# A nanobody against a DUF2249 protein, mutant by mutant

The target is a DUF2249 domain-containing protein from Pseudomonadota.

Target sequence: MAPAWLEDGIAHIDVRSLPPPEPLVAILRRIRELRTGDSLIVHHNRVPVLLFPELAEIGWEAEQIPAPAGEVRLLLRAAP

Starting nanobody, numbered sequentially rather than by an antibody scheme: QWQLVESGGGLVQAGGSLRLSCTASGFDLEFLAVAWYRQTAGNEREWVAFIRRDGSTLYAKSVKGRFTISRDNAKNTVYLQMNSLKPEDTAVYYCATELYDPRTGRYFDYWGQGTPVTVSS

Predicted complex (target, then binder):
């Protein structure tokens, strides 16, 4: 299982240890656990080219945000 | 070795059509999801169309109803049929997929070189 937690009321998931397609599955599963209006911060080791279309299918979008070297962080939220 | 090559771009009048091709060499697209992205000058690449391994498709809101992605496994090629083109569709179009490198044990994004599309009014 990918580590998942709350930090300052914001949901996080770390998928860096998972082989594909498990990062995508874990992210989408985590989203289904969230309340309306919640955001999700994803900790990844690359920008996942296949994630963006899948997010759009469920009415979500992602934005890359600052992260430590060697990490990619994405802020996921429902699209306006 | 591995190649992913887009073709079919060019200059077209608004309202016209183009068909882009994304052909792979050195690996098979049949078992891979493939996305088309586009990039305008000074902006990040944005996805426009996506075909899953099972053949199901998704489209960005801005192109839905006008663009169609399809796959021809015999030619190892994914297509983007672009109809009713608008000047705002002007961009460099890239196909991309996710590949596994058994030497490193890692997955990585693999992009073509891009094919430019210009839609004039």
């Amino acid at each position: 299982m990918a580590p998942a937690w709350l930090e300052d009321g914001i949901a996080h998931i770390d998928v860096r240890s998972l082989p594909p397609p498990e990062p995508l599955v874990a992210i989408l599963r985590r989203i289904r656990e969230l309340r309306t209006g919640d955001s999700l911060i994803v900790h990844h080791n690359r920008v996942p080219v296949l994630l963006f279309p899948e997010l759009a299918e469920i009415g979500w979008e992602a934005e890359q945000i600052p992260a430590p070297a060697g990490e990619v962080r994405l802020l996921l939220r429902a699209a306006p | 070795q591995w190649q992913l090559v887009e073709s079919g771009g060019g200059l077209v009048q608004a309202g016209g059509s183009l068909r882009l091709s994304c052909t792979a060499s050195g690996f098979d697209l049949e078992f891979l999801a493939v996305a088309w992205y586009r990039q305008t000058a000074g902006n990040e690449r944005e996805w426009v169309a996506f075909i899953r391994r099972d053949g199901s498709t998704l489209y960005a809101k801005s192109v839905k109803g006008r663009f169609t992605i399809s796959r021809d496994n015999a030619k190892n090629t994914v297509y983007l049929q672009m109809n009713s083109l608008k000047p705002e569709d002007t961009a460099v179009y890239y196909c991309a997929t996710e590949l596994y490198d058994p030497r490193t044990g890692r997955y990585f994004d693999y992009w073509g070189q891009g094919t430019p599309v210009t839609v004039s009014s």

All structures and changes in binding described here come from computation, not from experiment.

## CDR2 and CDR3 across the target surface

What does L58→K/F108→N do to the starting nanobody, our first incumbent?

Prediction: Affinity is expected to fall. Binder L58 rests against target P53 and E57, while binder F108 only grazes target R46. Lysine might seem a good partner for a glutamate, but it gives up leucine's branched, nonpolar surface. The mutant cannot be placed reliably on the target, and neither replacement can be blamed alone.

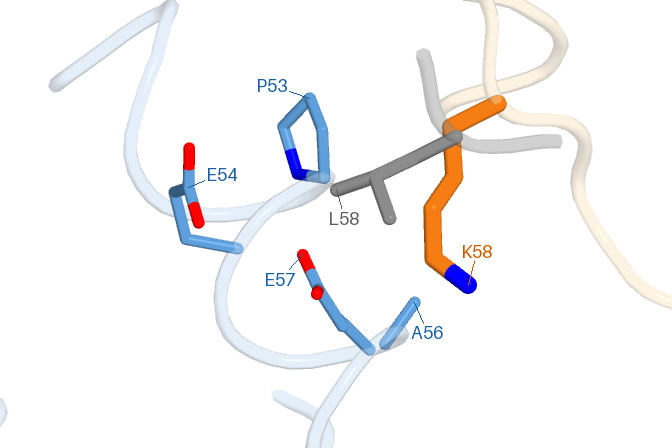
L58→K near target P53, E54, A56 and E57, with the old side chain gray, the new one orange and target residues blue. The close-ups each come from a single predicted structure, whose polar contacts are dashed; the text goes by what most predictions agree on, which may be fewer bonds.

How does the binder fare with F50→T/Y107→F?

Prediction: The calculation disfavors the pair. Binder F50 spans target L50, P53 and E54, and binder Y107 lies against target P20. One replacement trades a ring for a small polar group, and the other removes a hydroxyl. No dependable complex emerges to show which matters.

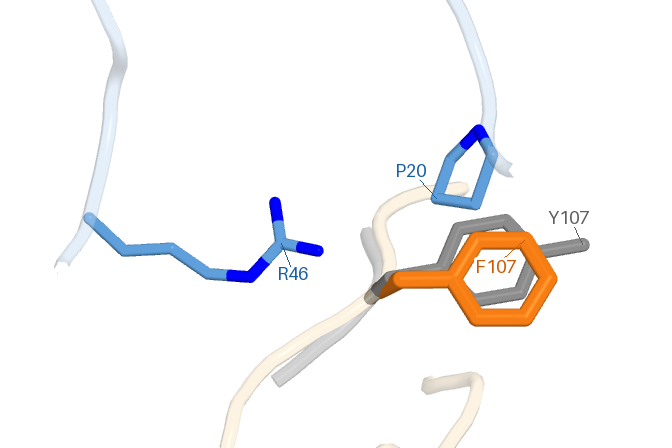
Y107→F beside target P20 and R46.

What if two binder side chains grow, as in A33→M/D109→W?

Prediction: This is expected to hurt. Binder A33 touches target L50, while binder D109 forms a salt bridge with target R46 and a hydrogen bond to the backbone of target V49. Tryptophan cannot keep the salt bridge, and either larger residue may crowd the interface, though the mutant's position is too uncertain to tell.

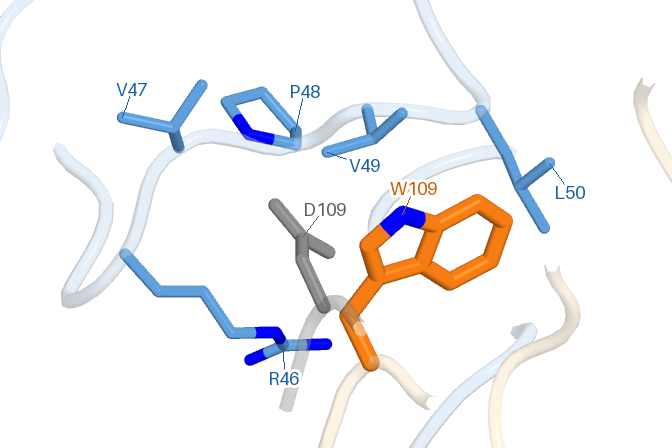
D109→W alongside the target stretch from R46 to L50.

What happens with E98→W alone, in CDR3?

Prediction: Computed affinity falls. Binder E98 pairs its charge with target R46 and also touches target P20 and L50. Tryptophan offers more nonpolar surface, yet no convincing binding arrangement results. Lost charge and added bulk are both plausible causes.

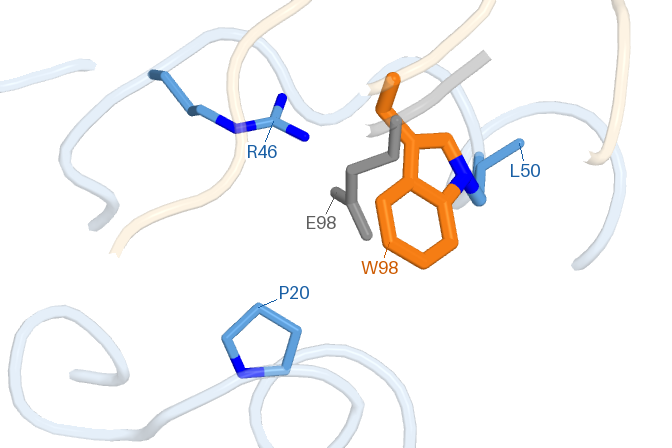
E98→W with target P20, R46 and L50.

And what of the combination R52→Y/E98→W?

Prediction: It too is disfavored by the calculation, so the starting design remains the incumbent. Binder R52 forms a salt bridge with target E54, so this mutant removes charged partners of both target E54 and R46. That probably costs it, but its new contacts cannot be read with confidence.

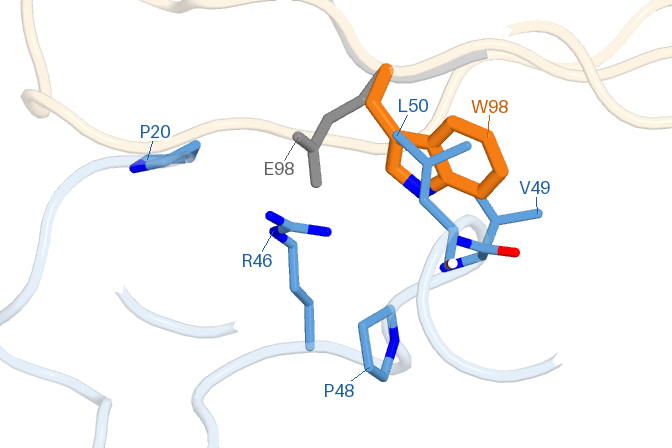
E98→W near target P20, R46, V49 and L50, with the mutant laid onto the earlier design's pose.

## CDR1 and CDR2 at target L50 and the helix

Where does A33→P/F50→V take the binder?

Prediction: Modelled affinity rises, and this mutant becomes the incumbent. Binder P33 keeps alanine's contact with target L50. Binder V50 touches only target P53, where phenylalanine also reached L50 and E54. The contacts alone do not explain the gain. Proline may steady the end of CDR1, but the two replacements are not separated here.

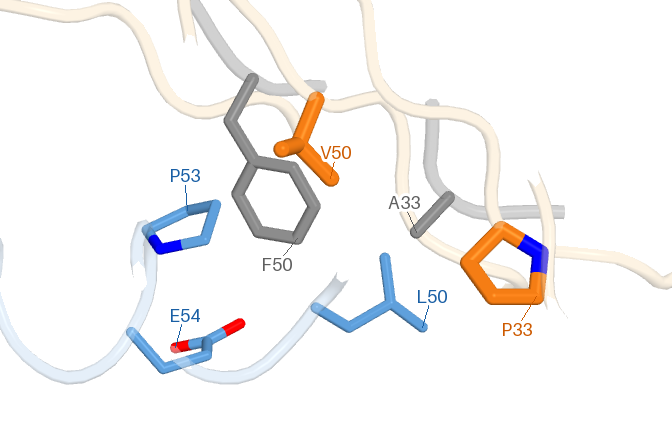
A33→P/F50→V facing target L50, P53 and E54.

What should we expect from P33→L/R106→S?

Prediction: The calculation strongly disfavors it. Binder P33 sits against target L50, whereas binder R106 only brushes target N45, and the mutant has no trustworthy placement. Together with the earlier methionine, leucine suggests limited room at position 33, although both arrive with a second replacement.

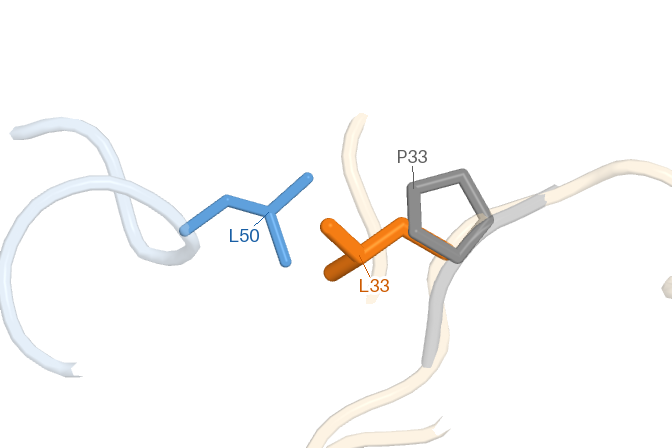
P33→L beside target L50, with the mutant laid onto the earlier design's pose.

How does V50→M/R52→K compare with the incumbent?

Prediction: The pair is predicted to be harmful. Binder M50 reaches target L50 and E54 as well as P53, and binder K52 retains the salt bridge to target E54. Lysine may pair less well than arginine's broad guanidinium group, but the contacts show no clear cause. Touching more of the target does not guarantee a better prediction.

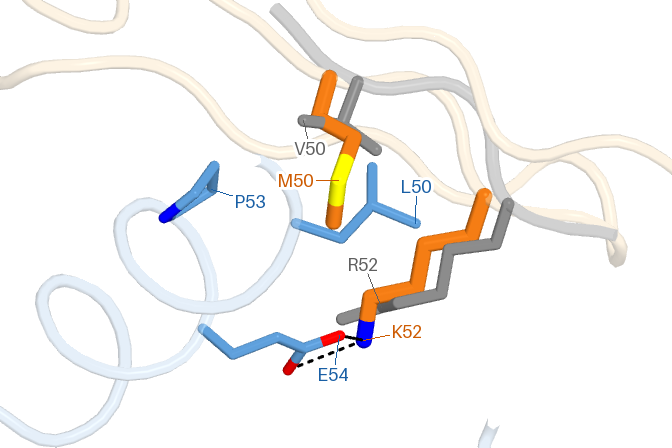
V50→M/R52→K opposite target L50, P53 and E54.

## CDR3 and the target's loops

What follows from D109→Q in the binder?

Prediction: Computed affinity hardly moves, and the incumbent stays. Glutamine gives up aspartate's salt bridge to target R46, forms a hydrogen bond to the backbone of target V47 and still touches V49. Elsewhere, binder E98 gains contact with target V49, and binder Y100 with target P19 and P20. A negative charge at 109 appears dispensable.

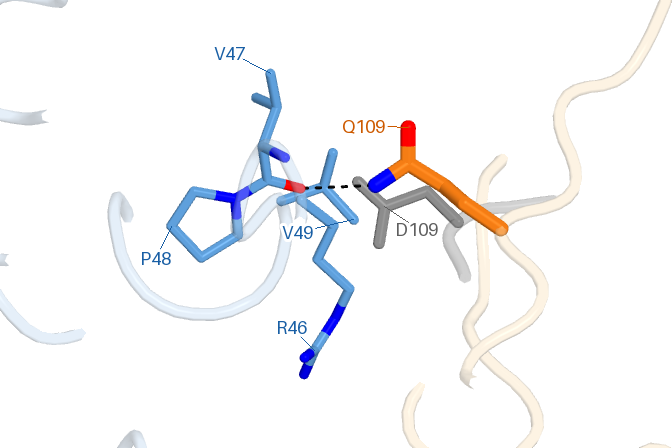
D109→Q beside target R46, V47, P48 and V49.

What happens when Y107→G removes a binder side chain altogether?

Prediction: Modelled affinity rises sharply, making this the new incumbent. Tyrosine lies against target P19 and P20, while glycine instead makes a hydrogen bond from its backbone to target R46. Binder Y100 now covers those prolines, and binder R106 settles against target N45. Removing the ring plausibly lets CDR3 fit more closely while another tyrosine takes over the packing.

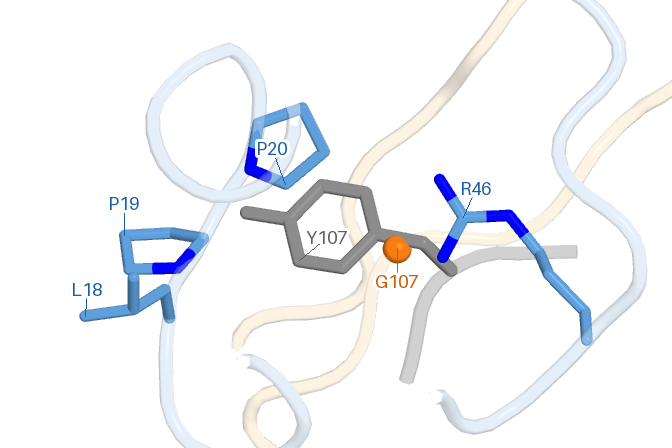
Y107→G near target L18, P19, P20 and R46.

How does this incumbent respond to R52→Q/Y100→P?

Prediction: The pair is expected to hurt badly. At binder position 52, the salt bridge to target E54 becomes a neutral side chain's hydrogen bond. Binder P100 touches target P20 but no longer P19, and binder R106 loses its packing against target N45. Lost charge pairing and a proline constraining CDR3 could each contribute.

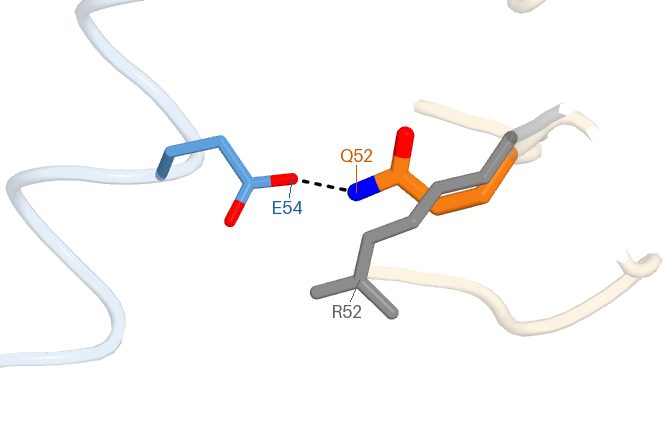
R52→Q facing target E54.

What about the neighboring binder replacements F108→Y/D109→N?

Prediction: The calculation favors them, and both pass into the incumbent. Either ring at 108 only skims target R46. Binder N109 gives up the salt bridge but lies against target R46 and V49, and its hydrogen bond goes to the backbone of target V47 instead of V49. An amide can donate a hydrogen bond as well as accept one, which may suit this loop, though asparagine is not tested alone.

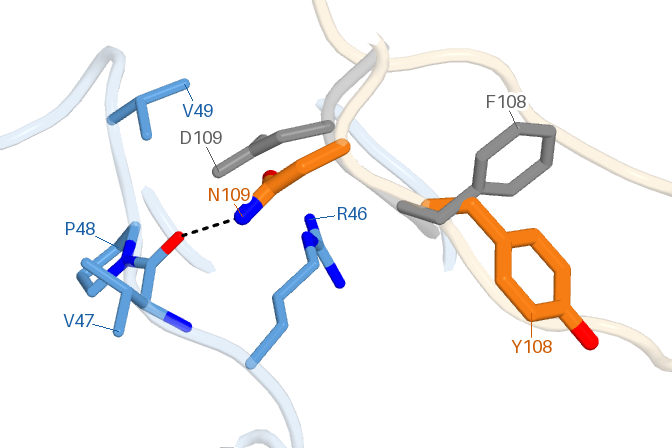
F108→Y/D109→N along target R46, V47, P48 and V49.

What does Y100→N do on its own?

Prediction: It is predicted to be harmless but brings no gain, so tyrosine stays. Binder N100 keeps target P20 and loses P19. Hydrogen bonds appear between the binder's G107 backbone and target N45, and between binder N109 and target R46, perhaps compensating. Losing target P19 is therefore unlikely to explain the R52→Q/Y100→P result by itself.

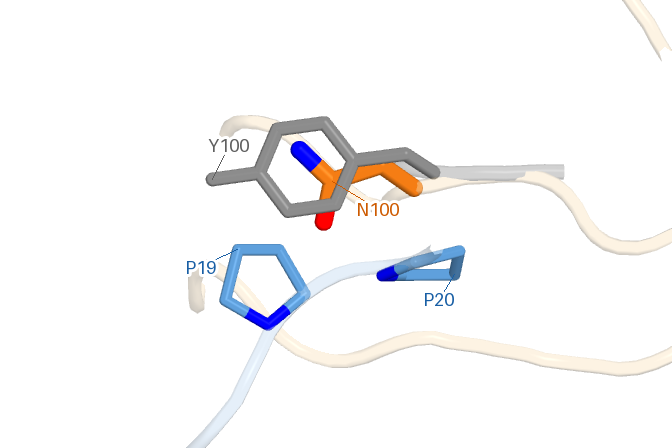
Y100→N beside target P19 and P20.

## The rim and center of the interface

How does the binder take D54→S/Y108→F?

Prediction: Expected affinity is about the same, and the incumbent is retained. Neither residue at binder position 54 holds a steady contact, and the ring at 108 remains marginal to target R46. The binder's G107 backbone gains a hydrogen bond to target N45. The result hints that asparagine mattered more than the hydroxyl in F108→Y/D109→N.

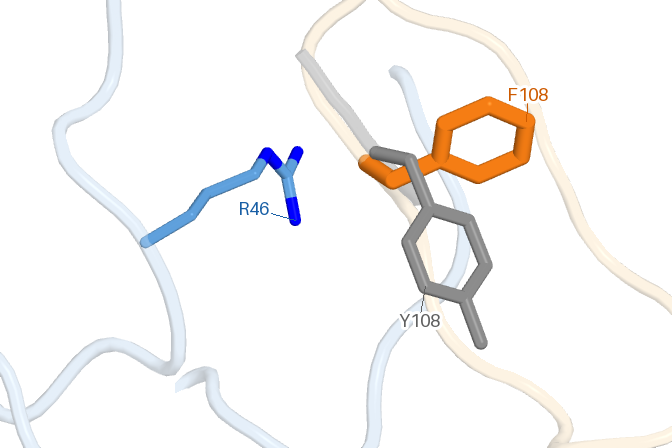
Y108→F near target R46.

What comes of E98→D/Y108→W, which keeps an acid and an aromatic ring?

Prediction: Computed affinity falls steeply. Binder D98 still forms a salt bridge with target R46 but no longer reaches target L50, and binder N109 stops packing against R46. Binder W108, like tyrosine, scarcely meets that arginine. Glutamate's extra length may matter, although the larger ring cannot be ruled out.

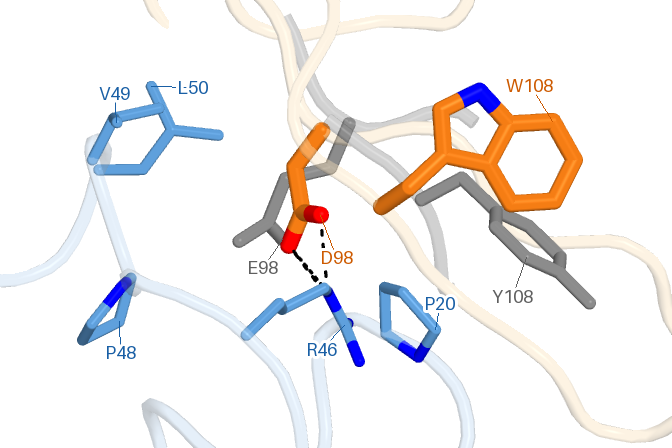
E98→D/Y108→W among target P20, R46, P48, V49 and L50.

What is the effect of A35→V/G105→Y?

Prediction: The calculation shows no real preference, and neither replacement is kept. Binder V35 packs against target L50, which alanine only grazes. At binder position 105, glycine's faint contact with target S17 gives way to tyrosine's faint contacts with L18 and P19. The added bulk seems merely tolerated.

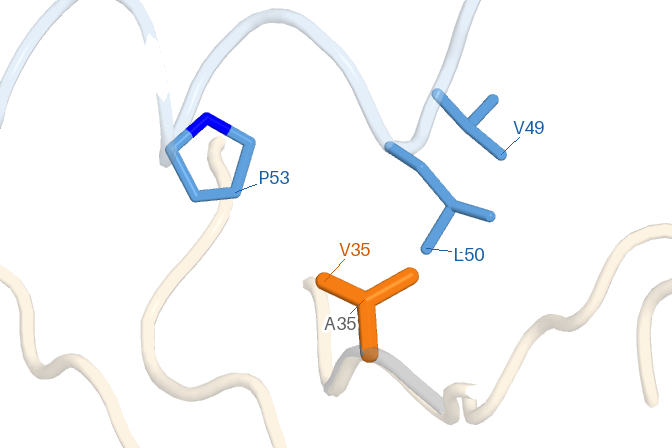
A35→V near target V49, L50 and P53.

What does V50→F/R106→K do, with the starting ring back at position 50?

Prediction: Modelled affinity is essentially unchanged, and the incumbent stands. Binder F50 adds target L50 and E54 to valine's contact with P53. Binder K106 meets target N45 more fully than arginine does, and the binder's G107 backbone forms a hydrogen bond to N45. This cautions against crediting valine for the gain from A33→P/F50→V.

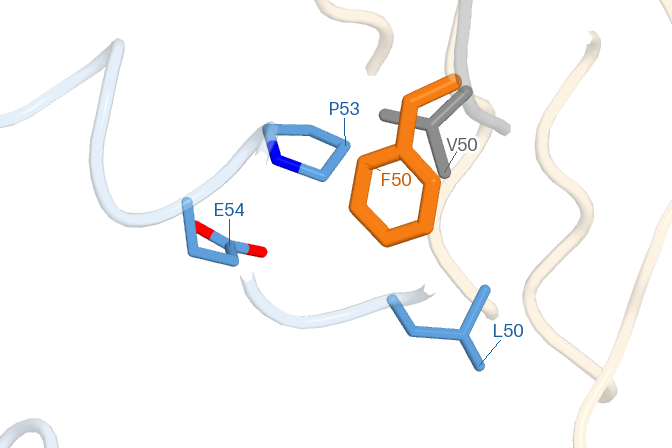
V50→F opposite target L50, P53 and E54.

## The interface as a whole

The best design carries A33→P/F50→V/Y107→G/F108→Y/D109→N. The calculation strongly favors it over the start and models its interface with confidence.

Final sequence: QWQLVESGGGLVQAGGSLRLSCTASGFDLEFLPVAWYRQTAGNEREWVAVIRRDGSTLYAKSVKGRFTISRDNAKNTVYLQMNSLKPEDTAVYYCATELYDPRTGRGYNYWGQGTPVTVSS

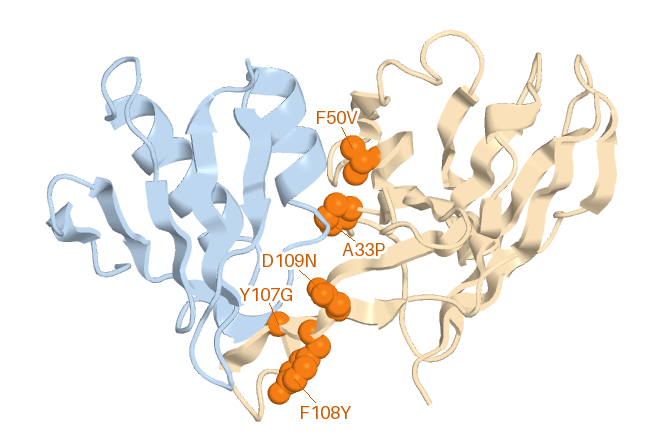
The final complex, with the target pale blue, the binder pale orange and side chains that differ from the start as orange spheres.

What, then, does this target want from a binder? The predictions favor complementary charges beside a nonpolar patch. Binder E98 pairs with target R46 while reaching L50, and binder R52 pairs with target E54. Binder P33 meets target L50, while binder V50 and L58 cover target P53, with phenylalanine also tolerated at 50. The framework aromatics, never varied here, complete the patch: binder Y37 and W111 at target V49, and binder W47 at target F52, P53 and A56.

In CDR3, the predictions favor glycine at 107, whose backbone bonds to target R46, and a modest polar side chain at 109, such as asparagine, that can bond to the target's backbone. Binder Y100 covers target P19 and P20, though asparagine serves about as well.

The clearest thing to avoid is tryptophan at binder position 98. On the less certain evidence of paired replacements, the predictions also disfavor shortening E98, replacing R52, putting large side chains at 33, or placing tryptophan at 109 or proline at 100.